The starting design was an antibody Fv whose loops lay across an acidic surface of an SCP domain-containing protein from Bacillaceae.

Target: MKEGFEYQLFDLTNASRVMHGLGVLEWDDQVRVTARKHSADMAENSYFSHTNPEGQSPFDRMEEDDIAFSVAGENLAYGQFSSIFAHEGLMNSLGHRENILKSDFKLLGVGVAFGPKHEPYFTENFYSKRKF

Starting design: VH: QVQLQQPGAELVKPGASVKLSCKASGYAYLFRIINWVKQRPGQGLEWIGNIEMPLGKTNYNEKFKRKATLTVDTSSSTAYMQLSSLTSDDSAVYYCVRFRVTRKAFAYWGQGTLVTVSA VL: DIVMTQAAPSVSVTPGESVSISCRSSKSLLNVRGNNALYWFLQRPGQSPQLLIYRASNRASGVPDRFSGSGSGTAFTLRISRVEAEDVGVYYCLQVLHFPMTFGAGTKLELK

Folding the sequences together gives this model.
């Protein structure tokens, strides 16, 4: 089930953070919805990009979903048939690795959707809440 | 105020290439994606492709993939479209445009560049 | 590619009256976020296009409330109440669900 992939990727992300001396990220159900929508859009419309056809960035999508952030980031993975392989790929990519190991992030939501050949699309949305 | 500045016209010969510019001003650091749109005289609009700042990721309409090359120069806040192997079918106005959609939507269009390919 | 059809190439209207412009898509434009990915633009003579309506029914900033959009899925309508001389131009629908983005052929609004 996609929930299993979502929670496993979350746990792997936190395991890598702990191994690098960082605090764990807290699971956030609100931003998980944003992440799931993007994974589903990519899977349904056969594209792989941080920017959707409307031209929305991850920040635009979070704003639209009322996520109040001071800092935010996004990682995407596609085609790996397990969260373990997806995480390995993310950690071996410099930009993705930097998001996973960014000390400023406090919250994470993971969303998974499956393409027509059952290939998984993974979205990790990271953020810290805006202070008021 | 965001503005996208384009040159007004280009006169070019068949078989040549032309590089069209689109300079963002005002809130240039908010510039993330530039779309390019073709309009032949008296005809409708066609989406050519877009390019995302700062990494230069592109999406092309397959129809234009061998005709257009999109690039950016982040230091000057300028997007470019090069059109190659020009023919009379390439004579058109070419717009750059930035869409942004959150709770509200904006579309910032350049004034367009008229490309004339003369025999 | 998603085909966008504006069946009427032109419409004529008496100033002060209302007019409707139709747009149909070959595929449902309802996206996974629950929005109809359909935009309306006006291109006045000699000008660049201007965004009027986004996501089928939302007016862009600065657009008068006499412009309204409706429809869902594959069929969409732009309604202009109390038409003014400034409304003359060509109206285009655009789908932004799927790459490549595609426009309708346009509907020219003329005054009687």
């Amino acid at each position: 089930m996609k929930e299993g992939f979502e929670y496993q990727l979350f746990d792997l992300t936190n395991a890598s953070r702990v191994m690098h001396g960082l605090g764990v990220l807290e699971w956030d159900d609100q931003v998980r919805v944003t992440a799931r929508k993007h994974s589903a859009d990519m899977a349904e419309n056969s594209y792989f990009s941080h920017t959707n056809p409307e031209g929305q960035s991850p920040f635009d999508r979070m704003e639209e979903d009322d996520i109040a952030f001071s800092v935010a980031g996004e990682n995407l993975a596609y085609g790996q048939f397990s969260s373990i392989f997806a995480h390995e790929g993310l950690m071996n990519s410099l930009g993705h690795r930097e998001n996973i190991l960014k000390s400023d992030f406090k919250l994470l939501g993971v969303g998974v959707a499956f393409g027509p050949k059952h290939e998984p699309y993974f979205t990790e949305n990271f953020y810290s809440k805006r202070k008021f | 105020q965001v503005q996208l500045q384009q040159p007004g016209a280009e006169l070019v010969k068949p078989g040549a290439s032309v590089k069209l510019s689109c300079k963002a001003s005002g809130y240039a650091y908010l510039f993330r994606i530039i779309n390019w749109v073709k309009q032949r005289p008296g005809q409708g609009l066609e989406w050519i492709g877009n390019i995302e700042m700062p990494l230069g990721k592109t999406n092309y309409n397959e129809k234009f993939k061998r005709k257009a090359t999109l690039t950016v120069d982040t230091s000057s806040s300028t997007a470019y479209m090069q059109l190659s192997s020009l023919t009379s079918d390439d004579s058109a106005v070419y717009y750059c445009v930035r869409f942004r959609v959150t709770r509200k939507a904006f579309a910032y269009w350049g004034q367009g560049t008229l490309v004339t390919v003369s025999a | 590619d998603i085909v966008m059809t504006q069946a009427a190439p032109s419409v004529s209207v008496t100033p002060g009256e209302s007019v409707s412009i139709s747009c149909r898509s070959s595929k449902s434009l309802l996206n996974v976020r629950g929005n109809n990915a359909l935009y309306w633009f006006l291109q006045r003579p000699g000008q660049s296009p201007q965004l009027l309506i986004y996501r089928a029914s939302n007016r862009a900033s600065g657009v008068p409330d006499r412009f309204s959009g409706s429809g869902s899925g594959t069929a969409f309508t732009l309604r202009i109440s109390r038409v003014e001389a400034e409304d003359v131009g060509v109206y285009y629908c655009l789908q932004v669900l799927h790459f490549p983005m595609t426009f309708g052929a346009g509907t020219k609004l003329e005054l009687k």

All structures and binding effects described here were computed, not measured. Numbering is sequential along each chain, and residues not marked VH or VL belong to the target.

Four arginines formed salt bridges: VH Arg100 with Asp60 and Glu63, VH Arg103 with Asp66, VL Arg33 with Glu64 and Asp65, and VL Arg55 with Glu54 and Glu64. Both chains also touched the target loop running from Ser49 to Gln56. Each mutant was built from and compared with the reference, the best design so far.

For VH Ile33→Val with VL Val32→Phe/Arg55→Lys/Leu97→Arg, the prediction was essentially no change in affinity. VH Val33 and VL Phe32 kept their predecessors' packing partners. VL Lys55 bridged Glu64 but no longer Glu54, while VL Arg97 gained salt bridges with Asp41 and Glu44. Gains and losses may have cancelled, and the reference stood.

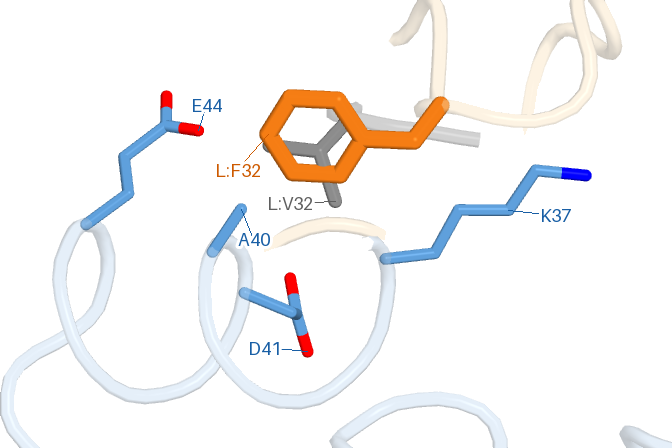
VL Val32→Phe beside Lys37, Ala40, Asp41 and Glu44, with the old side chain gray, the new one orange and target residues blue. In every panel, a dashed line is a polar contact in that particular model; some don't hold up in repeat predictions, and the text doesn't count them.

Bearing VH Lys57→Arg/Val101→Thr and VL Arg33→Thr/Phe99→Ala, the Fv was predicted to bind far less strongly. It could not be placed reliably on the target. Removing the salt bridges of VL Arg33 and the packing of VL Phe99 against Pro53 may have contributed, but neither change was isolated.

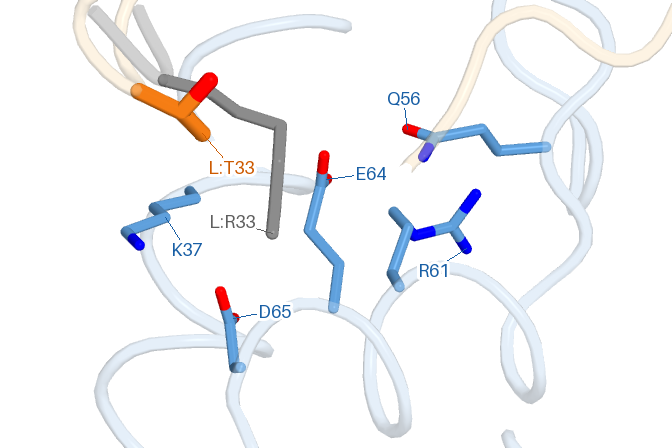
VL Arg33→Thr, overlaid on the reference pose, near Lys37, Arg61, Glu64 and Asp65.

With VH Ile33→Leu/Arg100→Asp/Val101→Gln and VL Val32→Ile in place, the mutant underperformed the reference in the model. VH Asp100 made no lasting contact, VH Arg103 let go of Glu63 and Asp66, and VL Ile32 touched only Asp41. Reversing a charge beside acidic Asp60 and Glu63 plausibly outweighed new contacts made by VH Phe31.

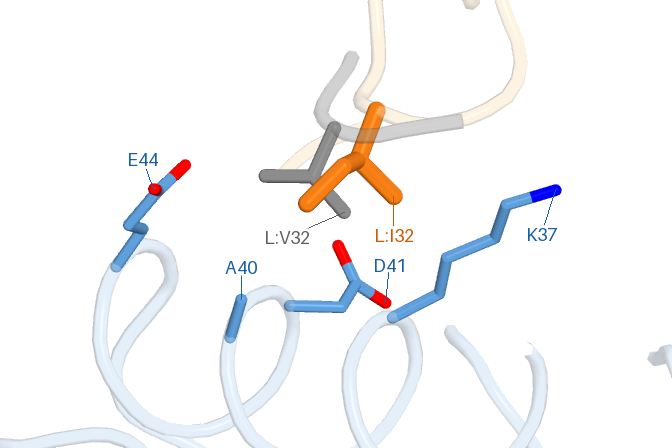
VL Val32→Ile beside Lys37, Ala40, Asp41 and Glu44.

The mutant combining VH Lys57→Asn/Val101→Pro/Arg103→Lys with VL Val96→Thr was computed to be much the weaker binder. VH Asn57 left Ser49, and VH Lys103 only grazed Glu64 and Asp66. VH Pro101 rested against the target loop but lost the backbone hydrogen bond to Gln56, perhaps because proline lacks an amide hydrogen. Any of these losses could have mattered.

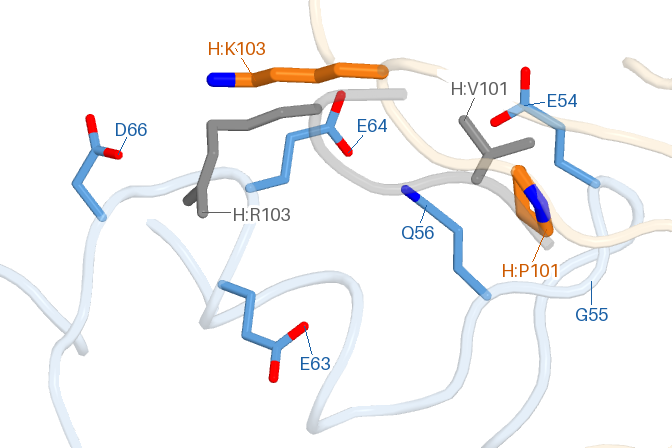
VH Val101→Pro/Arg103→Lys with Glu54, Gln56, Glu63 and Asp66.

VH Glu52→Arg alone was expected to lower affinity sharply. The glutamate had hydrogen-bonded to Thr51, and the mutant found no convincing binding orientation. A long, positive side chain probably fitted poorly against this part of the loop.

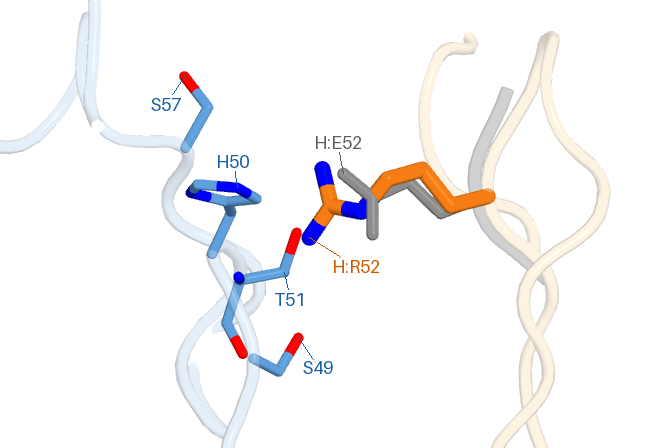
VH Glu52→Arg, overlaid on the reference pose, near Ser49, His50 and Thr51.

For VH Phe99→Gln/Arg103→Glu with VL Val32→Ser, the predicted outcome was a large loss of affinity. No dependable complex emerged. VH Glu103 would have faced like-charged Asp66, and VL Ser32 offered less nonpolar surface to the helix around Ala40, though these effects could not be separated.

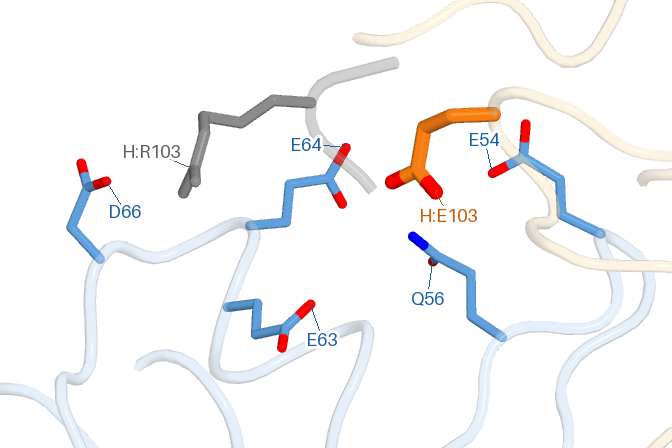
VH Arg103→Glu, overlaid on the reference pose, near Glu63, Glu64 and Asp66.

Carrying only VL Arg55→Lys, the Fv was predicted to bind far more weakly. Its position became uncertain. Arginine's broad guanidinium group may span Glu54 and Glu64 better than lysine's single amine. Yet the first mutant had tolerated this substitution, so its other changes presumably compensated.

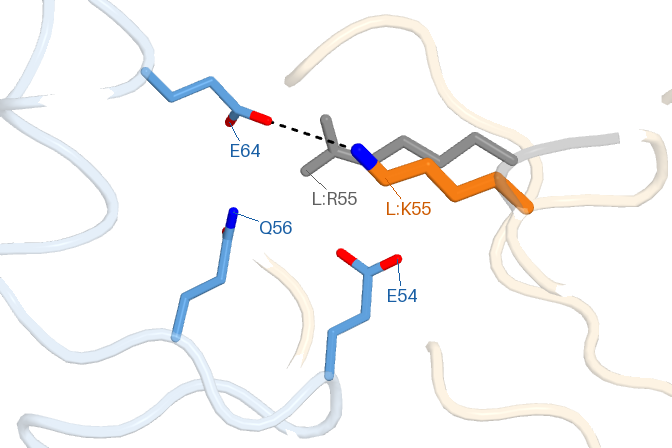
VL Arg55→Lys with Glu54, Gln56 and Glu64.

With VL His98→Gln in place, the Fv outperformed the reference in predicted binding. Both side chains lay against Asn45, so the contacts did not explain the gain. This mutant became the reference.

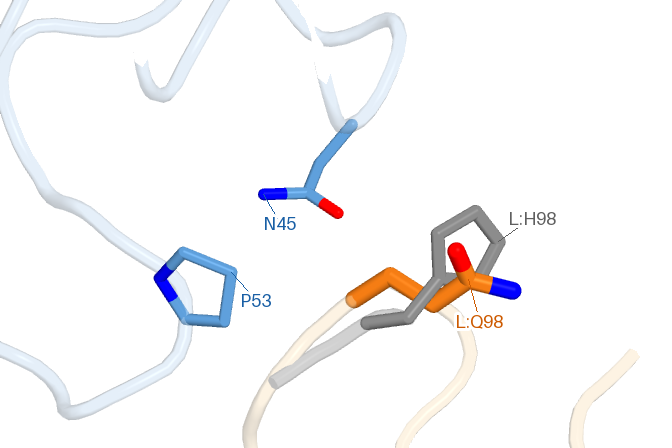
VL His98→Gln beside Asn45 and Pro53.

Built from that design, VH Phe31→Trp/Thr102→Trp with VL Arg55→Lys was modelled as a far weaker binder. The Fv shifted: VH Trp31 met Arg130 instead of Ser57, Pro58 and Phe59, and VH Trp102 met Glu54 instead of Asp60 and Glu63. VL Lys55 held neither salt bridge, and hydrogen bonds to Thr51 and Gln56 disappeared. The bulky indoles may have displaced the Fv, but the lysine had already been damaging alone.

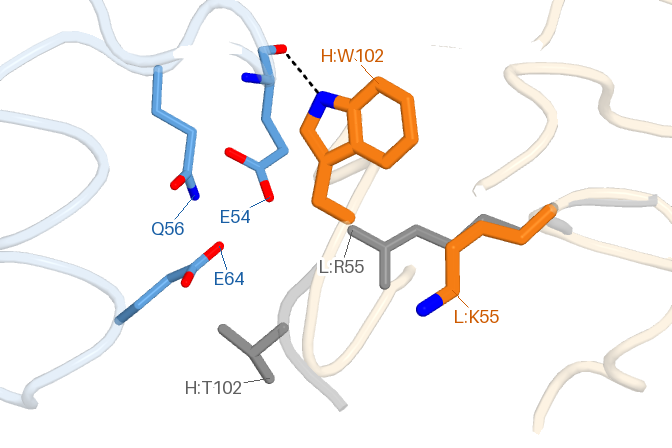
VH Thr102→Trp and VL Arg55→Lys near Glu54, Gln56 and Glu64, with the reference overlaid on the new pose.

VH Tyr29→Asp/Phe31→Tyr with VL Asn35→His was expected to raise affinity. The contacts offered no clear reason: neither new VH residue engaged the target steadily, VL His35 merely brushed Glu64, and the earlier packing of VH Phe31 and VH Lys57 was lost. All three substitutions were carried forward.

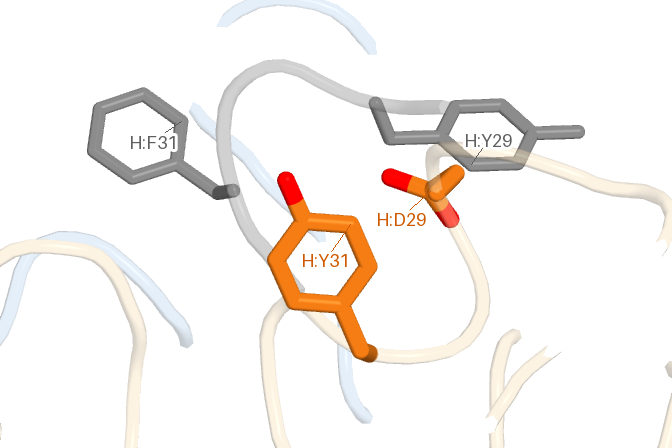
VH Tyr29→Asp/Phe31→Tyr, with the earlier design overlaid on the new pose and no target residue near enough to draw.

For VH Ile33→Leu/Glu52→Asp/Val101→Asn with VL Val96→Leu, the prediction was a gain of affinity. VH Asn101 kept the backbone hydrogen bond to Gln56 and added a main-chain bond with Glu54, which also gained a hydrogen bond from VL Asn31. The shorter VH Asp52 held Ser49 but released Thr51, and the leucines preserved packing against Thr51 and Glu54. A closer fit around Glu54 may explain the gain, and all four substitutions entered the reference.

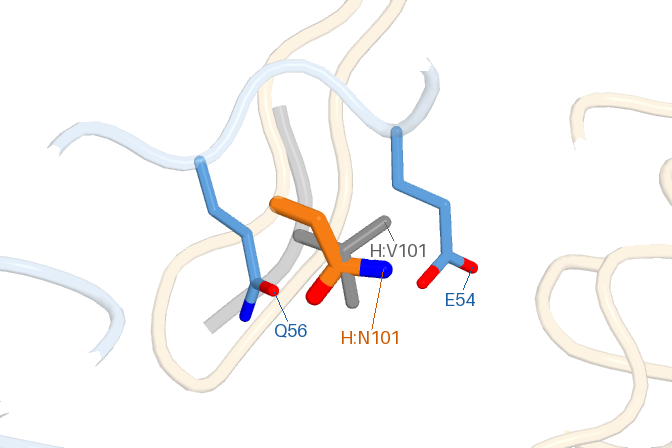
VH Val101→Asn with Glu54 and Gln56.

Bearing VH Asp52→Glu/Lys104→Thr and VL Val32→Ile, the Fv bound with about the same computed strength. VH Glu52 exchanged Ser49 for hydrogen bonds to His50 and Thr51, apparently an even trade. VL Ile32 kept the same neighbours, and VH position 104 remained without a steady partner. The reference was retained.

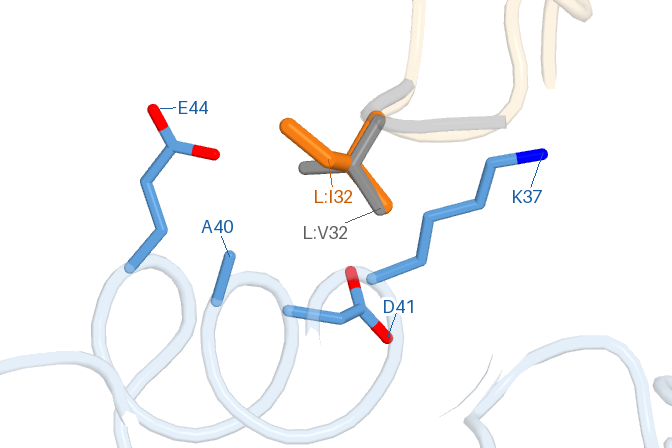
VL Val32→Ile near Lys37, Ala40, Asp41 and Glu44.

With VH Tyr31→Phe and VL Asn31→Phe/Leu97→Asn in place, the mutant was predicted to fall far below the reference. No trustworthy placement was found. In the reference, VH Tyr31 had come to rest against His50, Ser57, Pro58 and Phe59, and VL Asn31 bonded to Glu54. Phenylalanine could not supply that hydrogen bond, one possible cause among the three changes.

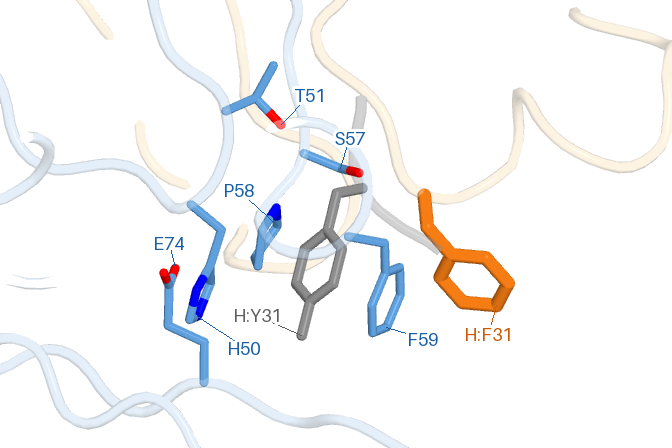
VH Tyr31→Phe, overlaid on the reference pose, near His50, Ser57, Pro58 and Phe59.

VH Asp52→Ser was expected to leave affinity roughly intact. The serine lost the hydrogen bond to Ser49, while the backbone of VH Tyr31 gained one to Thr51. An acid therefore seemed dispensable here, suggesting that arginine had suffered from its bulk or charge. The reference was unchanged.

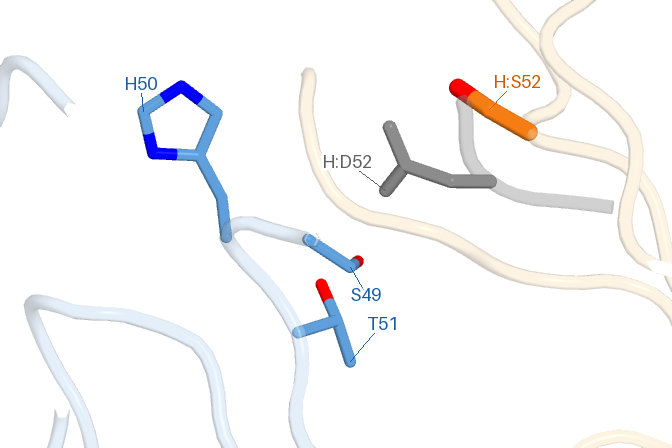
VH Asp52→Ser beside Ser49, His50 and Thr51.

The best design carried VH Tyr29→Asp/Phe31→Tyr/Ile33→Leu/Glu52→Asp/Val101→Asn and VL Asn35→His/Val96→Leu/His98→Gln. Its predicted binding was far better than at the start, and its interface was modelled with confidence.

Final design: VH: QVQLQQPGAELVKPGASVKLSCKASGYADLYRLINWVKQRPGQGLEWIGNIDMPLGKTNYNEKFKRKATLTVDTSSSTAYMQLSSLTSDDSAVYYCVRFRNTRKAFAYWGQGTLVTVSA VL: DIVMTQAAPSVSVTPGESVSISCRSSKSLLNVRGHNALYWFLQRPGQSPQLLIYRASNRASGVPDRFSGSGSGTAFTLRISRVEAEDVGVYYCLQLLQFPMTFGAGTKLELK

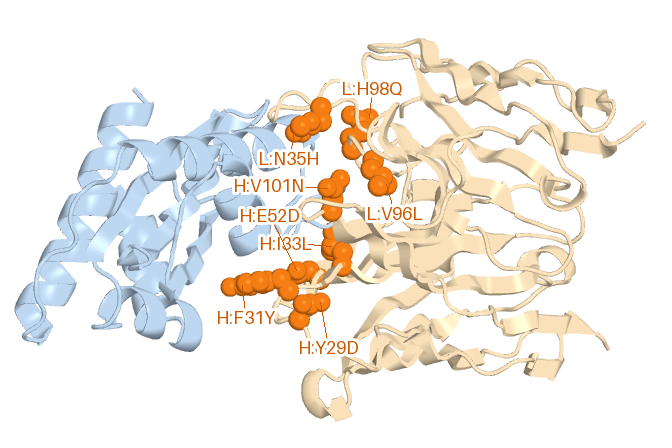
The final complex, with the target pale blue, the binder pale orange and side chains that differ from the start as orange spheres.

Against this target, the predictions favored arginines at VH 100 and 103 and VL 33 and 55, facing Glu54 and the acidic stretch from Asp60 to Asp66. They also favored surrounding Glu54 with hydrogen bonds from VL Asn31, VL Tyr39 and the backbone of VH Asn101, with VL Leu96 packed alongside. Much of this evidence came from combined substitutions, whereas the preference for glutamine over histidine at VL 98 was shown alone. Nonpolar residues of varying size suited VH 33 and VL 32, and VH 52 accepted glutamate, aspartate or serine. The predictions argued against arginine at VH 52 and lysine at VL 55 and, less certainly, against acids at VH 100 or 103, proline at VH 101 and tryptophans at VH 31 and 102.